Designing an antibody against a DUF6916 protein

How does an antibody grip a surface where greasy side chains, exposed backbone and acidic loops lie side by side? Covering the first releases water, but burying the others is costly unless they find polar partners. This site on a DUF6916 domain-containing protein from Pseudoalteromonas poses that problem.

Target sequence: MEKFTFENVERTQGSIVKVAGQDGEVELRVSSVDRTKLNGEQWDAFRVLLKGSADEPLEQGIYRLTHDAFSDTELFLSPNSETEYEIYITTQK

Starting antibody Fv: VH: QVQLVQSGAEVKKPGASVKVSCKASGYTFTKSLINWMRQAPGQGLEWMGWIYPKQFAIKYADKFQGRVTFTLDTSISTAYMELSRLRSDDTAVYYCARSKAQGNTPDYWGQGTLVTVSS VL: DVVMTQSPLSLPVTLGQPASISCRSSQSLVGRNGESLLHWYLQKPGQSPQLLIYKASNRFSGVPDRFSGSGSGTDFTLKISRVEAEDVGVYYCMQSRLSPYTFGQGTKLEIK

Modelled complex:
């Protein structure tokens, strides 16, 4: 079982993640994976930027993400615009 | 019954910081967002940002980026908003409000905390 | 930023008469499922804002059915079929479609 870790997700940059919600499934491209300011001795922390089509905008919410690099996972996703989204992951070490 | 109870009024001098607390009850704290808004005397409402406790996801309104910090103590179901480098135009009533993670609709609001910034 | 413009800003109403408040956004508030992320609040004198209508037309729990919302996209209306004394206060529309979330200027409803 592959977890949604910085290392596993970083490898997905440029590839497509399937994002499933109440209204069906949308494909988003992983555009960047970066450590956040919380990352350090106490926290394993990163942020994923995702890009999509303005024709299929997503509202913020909890979605199931699917990709070969990790097991299906449900994560909170929030839009920055009609085409860009963020997912923050913060795990206590 | 969903309830949000905020800390009491504060008087601060310019350049200081203020930290407002928001204690939640009546729902699962980690499954909803906490929004922060403010309202200057006699004026309208201004959204400052939100925090989602389950993932420590935070969004700050650009206007407050660099001066505002949202934190949590999940053991007591409490959210905090700290505003630094206070100016006289930061005088306002500050509100916390809960919303569902989906769609973000602030539904239950705290009673408000008056912060007065004067020399 | 999405600019939310309310009309009128001051609304004197006779008890028992209908009232209507308009809210216009500078950008479409329609989400993926066709719902508009536009909400209406009432702030009674000395109180916190309270949610009346969410997603343009849904009444929040405990809100009397004399309140109704309509509209889609950029043009929205809040209606009160028969104004009561307890309806006095400032009404705000708010959008949560795009960050930063923004409020209209407010409409002060008074009994004349």

All structures and outcomes here are computed rather than measured, reflecting how a structure prediction model rates each variant's interface. Numbering is sequential along each chain, and residues not marked heavy-chain or light-chain are the target's. Each trial alters the template, the best design so far.

Problem 1. Heavy-chain A57 rests on F76 and Y88, heavy-chain Q102 hydrogen-bonds to E59 and Q60, and light-chain N33 grazes D23. What follows from heavy-chain A57L+Q102I with light-chain N33G?

Solution. A predicted loss. The antibody shifts, the isoleucine settling around I62 and R64, the leucine missing Y88 and the glycine bonding to D23. Losing the glutamine's hydrogen bonds may let the pose slide.

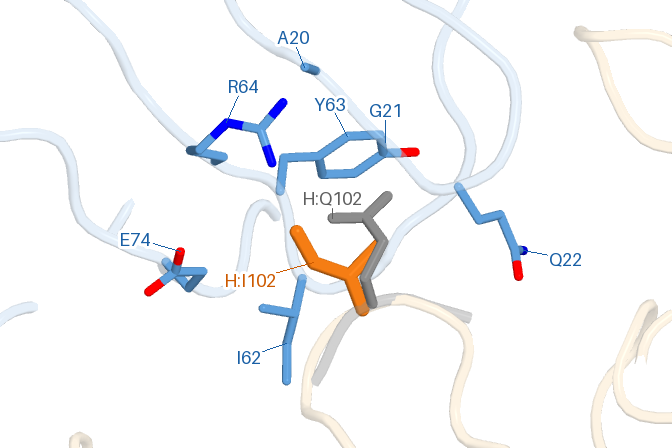
Heavy-chain Q102I near I62, Y63 and R64, with the old binder laid onto the new pose (old side chain gray, new orange, target blue). These views use one predicted model apiece and draw its polar contacts as dashes; the discussion ignores those that don't recur across predictions.

Problem 2. Heavy-chain L33 leans on F76, light-chain N33 grazes D23, and light-chain S99 has no lasting contact. Does heavy-chain L33I with light-chain N33S+S99A matter?

Solution. The prediction is essentially unchanged, and the template stays. Isoleucine still meets F76 and the other two remain marginal, which probably explains it.

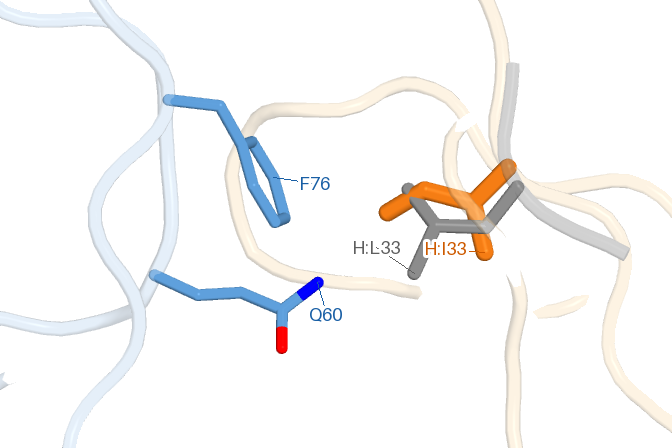
Heavy-chain L33I beside Q60 and F76.

Problem 3. Heavy-chain Q102 and G103 hydrogen-bond to the Q60 backbone, and light-chain R97 pairs with E82. How does heavy-chain Q102T+G103T with light-chain R97Y fare?

Solution. It is computed to be unfavorable. Neither threonine holds the target, and tyrosine cannot keep the salt bridge. The missing polar links are the likely cost.

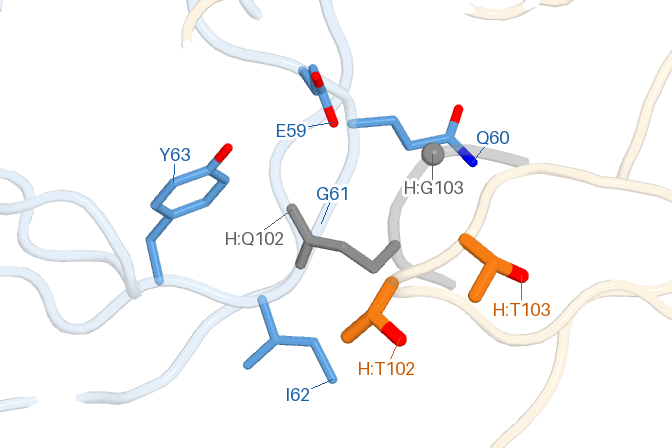
Heavy-chain Q102T+G103T facing E59 through Y63.

Problem 4. Heavy-chain Q55 bonds to the F76 and Y88 backbone, heavy-chain K59 pairs with E86, heavy-chain A101 touches I62 and F76, and heavy-chain Q102 holds E59. What about heavy-chain Q55L+K59E+A101Q+Q102L?

Solution. A large predicted loss, with no reliable placement of the antibody. Removing hydrogen bonds and setting an acid opposite E86 could both contribute.

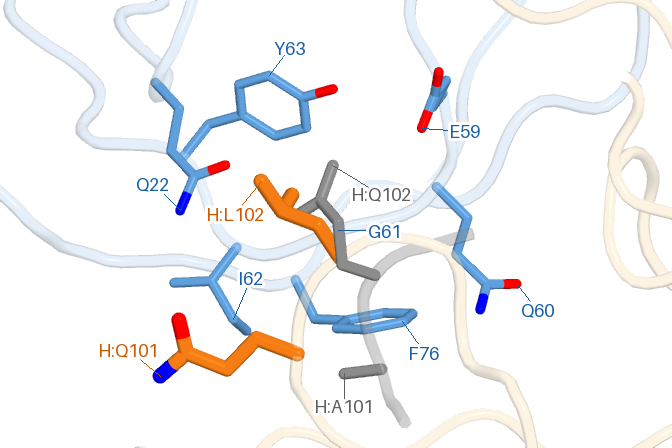
Heavy-chain A101Q+Q102L near E59, I62 and F76.

Problem 5. Heavy-chain Q55, Q102 and G103 all bond to target backbone, while heavy-chain I58 brushes Y88. Where does heavy-chain Q55V+I58D+Q102N+G103N lead?

Solution. The variant is less likely to bind, by the model. Heavy-chain N102 finds the I62 backbone and the valine's backbone reaches T90, but heavy-chain N103 holds nothing. Valine cannot reproduce glutamine's side-chain bonds, one plausible cause.

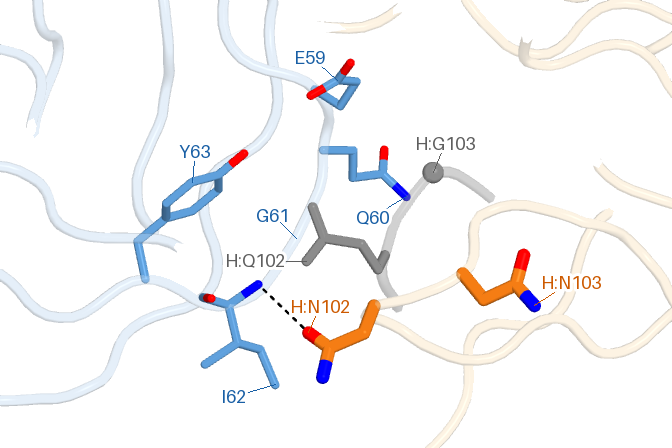
Heavy-chain Q102N+G103N beside Q60 and I62.

Problem 6. Heavy-chain F56 skims T90, heavy-chain A101 touches I62 and F76, and heavy-chain Q102 holds E59 and Q60. What does heavy-chain F56L+A101P+Q102N do?

Solution. It brings a predicted gain and becomes the template. Leucine nestles against T90, proline keeps alanine's partners, and asparagine bonds to the I62 backbone. Proline may also stiffen the loop, though no replacement can be credited individually.

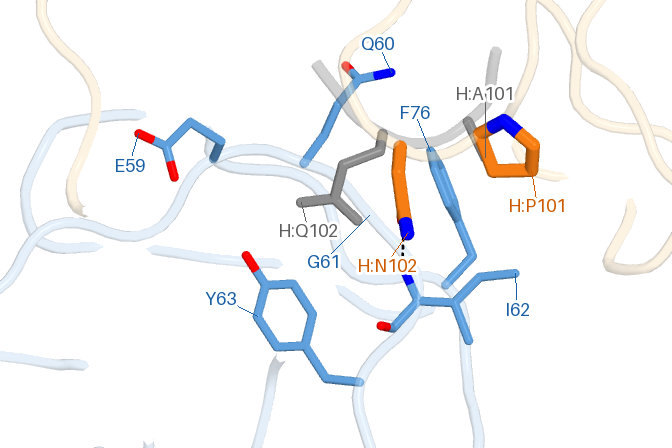
Heavy-chain A101P+Q102N near I62 and F76.

Problem 7. Light-chain N33 now lies against D23 and light-chain L37 against E59, while light-chain S96 and L98 lack stable partners. What comes of light-chain N33S+L37Y+S96T+L98F?

Solution. The set is computed to be favorable and is carried forward. Phenylalanine spreads across P79 through E82, tyrosine stays against E59, and serine's backbone bonds to E59. The broader coverage plausibly helps, as may new heavy-chain backbone bonds to T90.

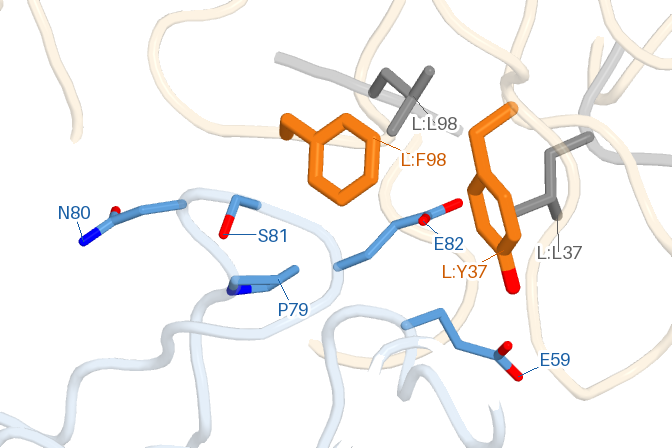
Light-chain L37Y+L98F with E59 and P79 through E82.

Problem 8. Heavy-chain Q55 bonds to the backbone of F76, Y88 and T90, heavy-chain L56 touches L38 and T90, and heavy-chain N102 holds I62. How does heavy-chain Q55E+L56I+N102Q compare?

Solution. It is far less likely to bind, by the model. Isoleucine keeps T90, but the other two barely engage. Glutamate lacks the amide's hydrogen-bond donor, and the longer glutamine may fit this loop poorly.

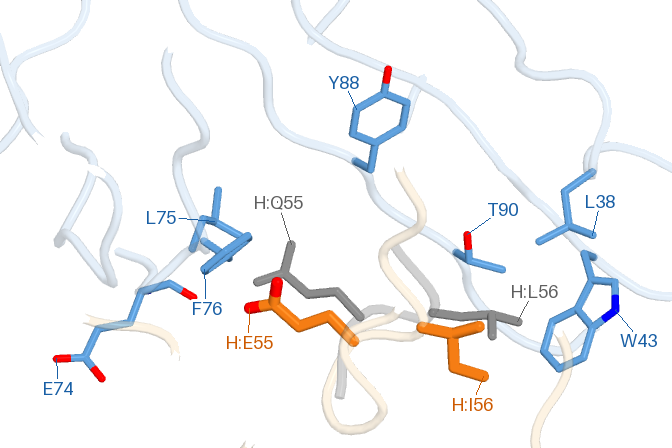
Heavy-chain Q55E+L56I among W43, F76, Y88 and T90.

Problem 9. Heavy-chain L33, A57 and N104 contact the target's F76, Y88 and Q60 respectively, and light-chain S99 shares a backbone bond with P79. What of heavy-chain L33I+A57G+N104G with light-chain S99L?

Solution. The predicted loss is large. Leucine adds contact with S78, but both glycines nearly let go, and bonds to Q60 and E59 vanish elsewhere. Any of these changes might be responsible.

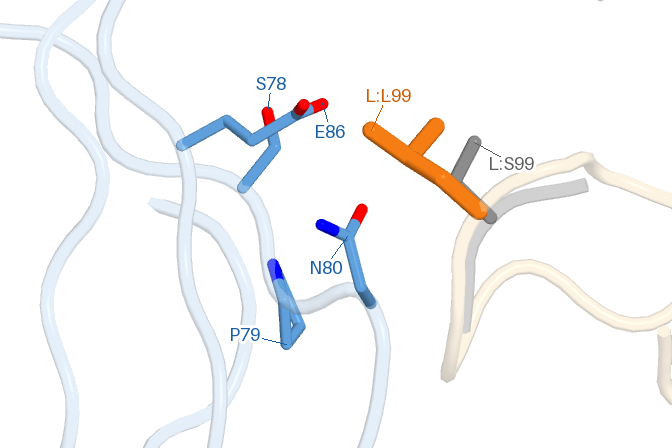
Light-chain S99L near S78, P79 and N80.

Problem 10. Heavy-chain N104 rests on Q60 and hydrogen-bonds to it. What does heavy-chain N104G do alone?

Solution. It is more likely to bind, by the model, and joins the template. Glycine only grazes Q60, so contacts do not explain the gain, though the loop may relax. The previous loss probably involves the accompanying replacements.

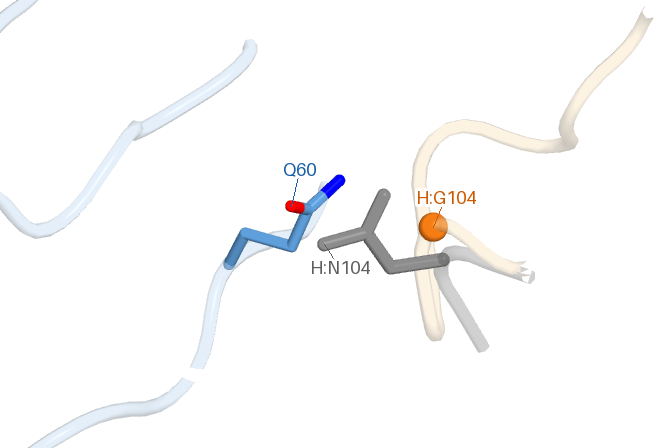
Heavy-chain N104G beside Q60.

Problem 11. Heavy-chain G103 now only brushes Q60. What happens with heavy-chain G103R?

Solution. It is computed to be neutral and is not kept. Arginine forms salt bridges with D23 and E59, while packing against I62 and V26 is lost elsewhere, perhaps cancelling the benefit.

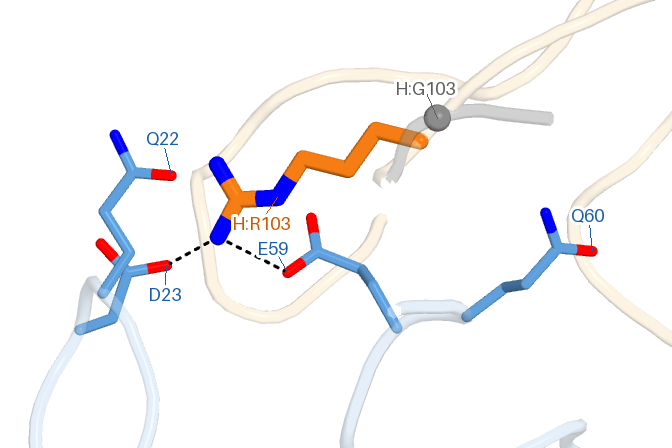
Heavy-chain G103R with D23, E59 and Q60.

Problem 12. Heavy-chain P101 sits on I62 and F76, light-chain R97 bonds to the L58 backbone, and light-chain S99 to that of P79. How does heavy-chain P101Q with light-chain R97I+S99R fare?

Solution. It is computed to be strongly unfavorable, and no dependable pose emerges. Both trials with glutamine at heavy-chain 101 end this way, suggesting a poor fit to the greasy patch, although neither isolates it.

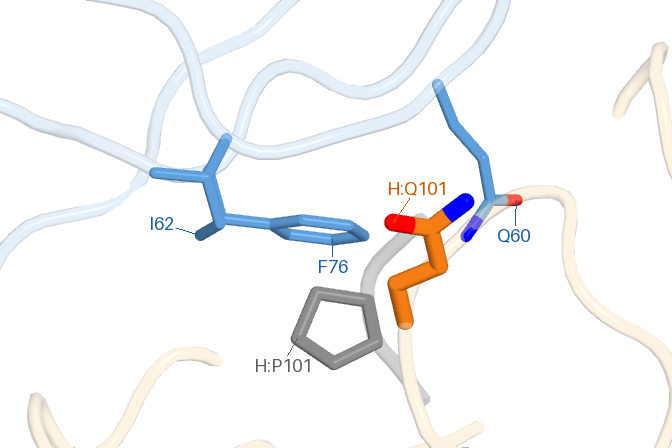
Heavy-chain P101Q, laid onto the earlier design's pose, near Q60, I62 and F76.

Problem 13. Heavy-chain K59 forms a salt bridge with E86. What is the effect of heavy-chain K59Q?

Solution. A large predicted loss. Glutamine still hydrogen-bonds to E86, so the positive charge appears to be what counts. Packing against S78 and I62 also slips.

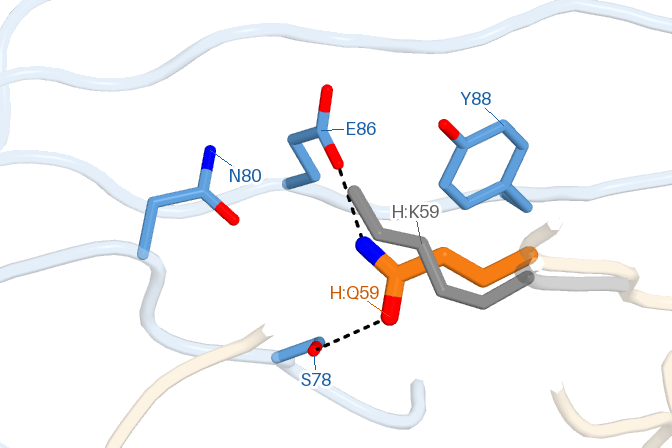
Heavy-chain K59Q near N80, E86 and Y88.

Problem 14. Heavy-chain L33 leans on F76. What does heavy-chain L33F bring?

Solution. Binding is less likely, by the model. The ring reaches F76, but heavy-chain W50 loses S78 and heavy-chain P101 loses its Q60 bond. The extra bulk may displace its neighbors.

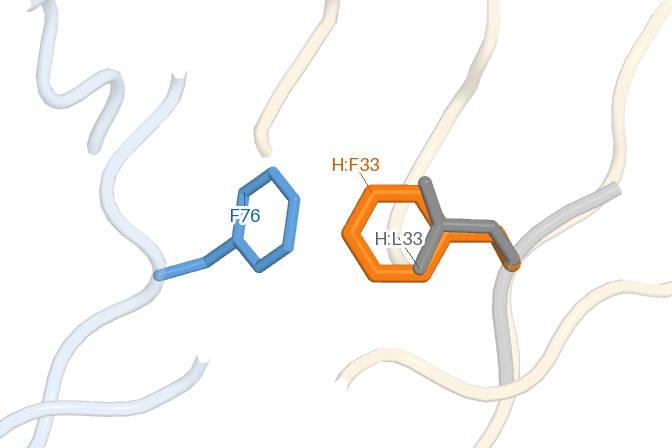
Heavy-chain L33F beside F76.

Problem 15. Light-chain S33 skims D23 and E59, light-chain F98 covers P79 through E82, and light-chain Y101 bonds to Q60. What about light-chain S33H+F98L+Y101P?

Solution. This is computed to be unfavorable. Histidine and proline find no lasting partner, and leucine falls short of E82. Reduced coverage and the missing tyrosine hydroxyl are likely contributors.

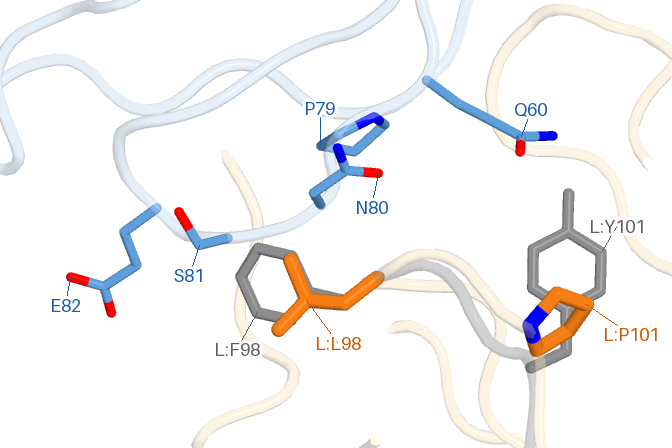
Light-chain F98L+Y101P with Q60 and P79 through E82.

Problem 16. Heavy-chain L33 touches F76, heavy-chain A57 touches Y88, heavy-chain K100 grazes Q60, and light-chain S99 bonds to P79. Where does heavy-chain L33I+A57G+K100D with light-chain S99L lead?

Solution. To a predicted loss. Leucine again reaches S78, glycine loosens from Y88, and aspartate stays marginal. Suspicion falls on the replacements shared with trial 9, especially heavy-chain A57G and light-chain S99L, since the isoleucine appears tolerated in trial 2.

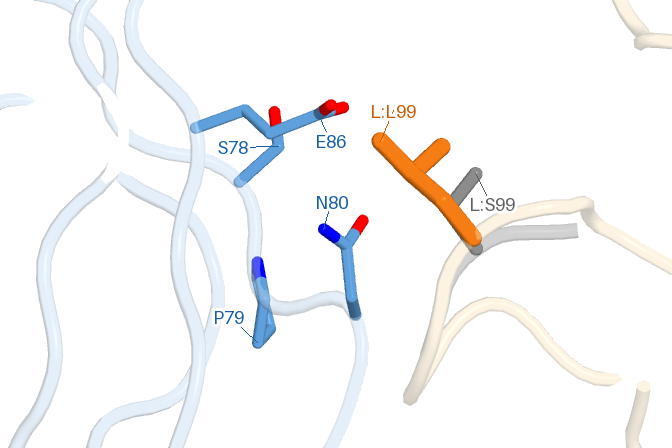
Light-chain S99L beside S78, P79 and E86.

The best design combines heavy-chain F56L+A101P+Q102N+N104G with light-chain N33S+L37Y+S96T+L98F. By the model, it is far more likely to bind than the start, and its interface is confidently predicted.

Final sequence: VH: QVQLVQSGAEVKKPGASVKVSCKASGYTFTKSLINWMRQAPGQGLEWMGWIYPKQLAIKYADKFQGRVTFTLDTSISTAYMELSRLRSDDTAVYYCARSKPNGGTPDYWGQGTLVTVSS VL: DVVMTQSPLSLPVTLGQPASISCRSSQSLVGRSGESYLHWYLQKPGQSPQLLIYKASNRFSGVPDRFSGSGSGTDFTLKISRVEAEDVGVYYCMQTRFSPYTFGQGTKLEIK

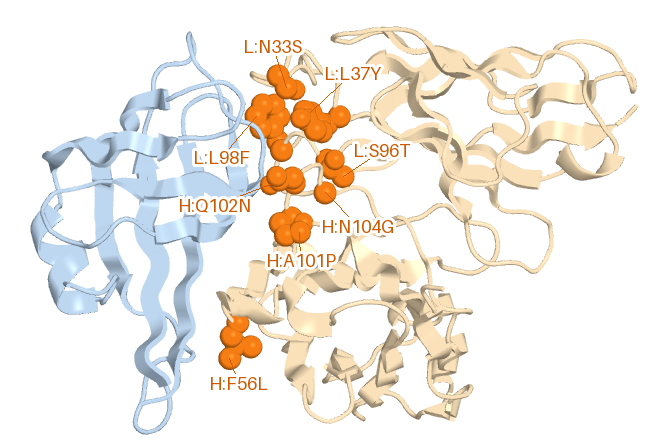
The final complex, with the target pale blue, the binder pale orange and side chains that differ from the start as orange spheres.

What, then, does this target want? The predictions favor a fitted hydrophobic cover over F76 and I62, built from heavy-chain L33, W50, Y52 and P101, and, most clearly, a positive charge at heavy-chain 59 opposite E86. They also favor glycine at heavy-chain 104. On evidence from combined replacements, they prefer amides that bond to target backbone at heavy-chain 55 and 102, leucine at heavy-chain 56, alanine against Y88 at heavy-chain 57, and aromatic rings at light-chain 98 and 101.

They disfavor neutralizing heavy-chain K59, enlarging heavy-chain L33 to phenylalanine and, less certainly, placing glutamine at heavy-chain 101. Added salt bridges alone promise no predicted gain, since a new contact can come at the expense of existing ones.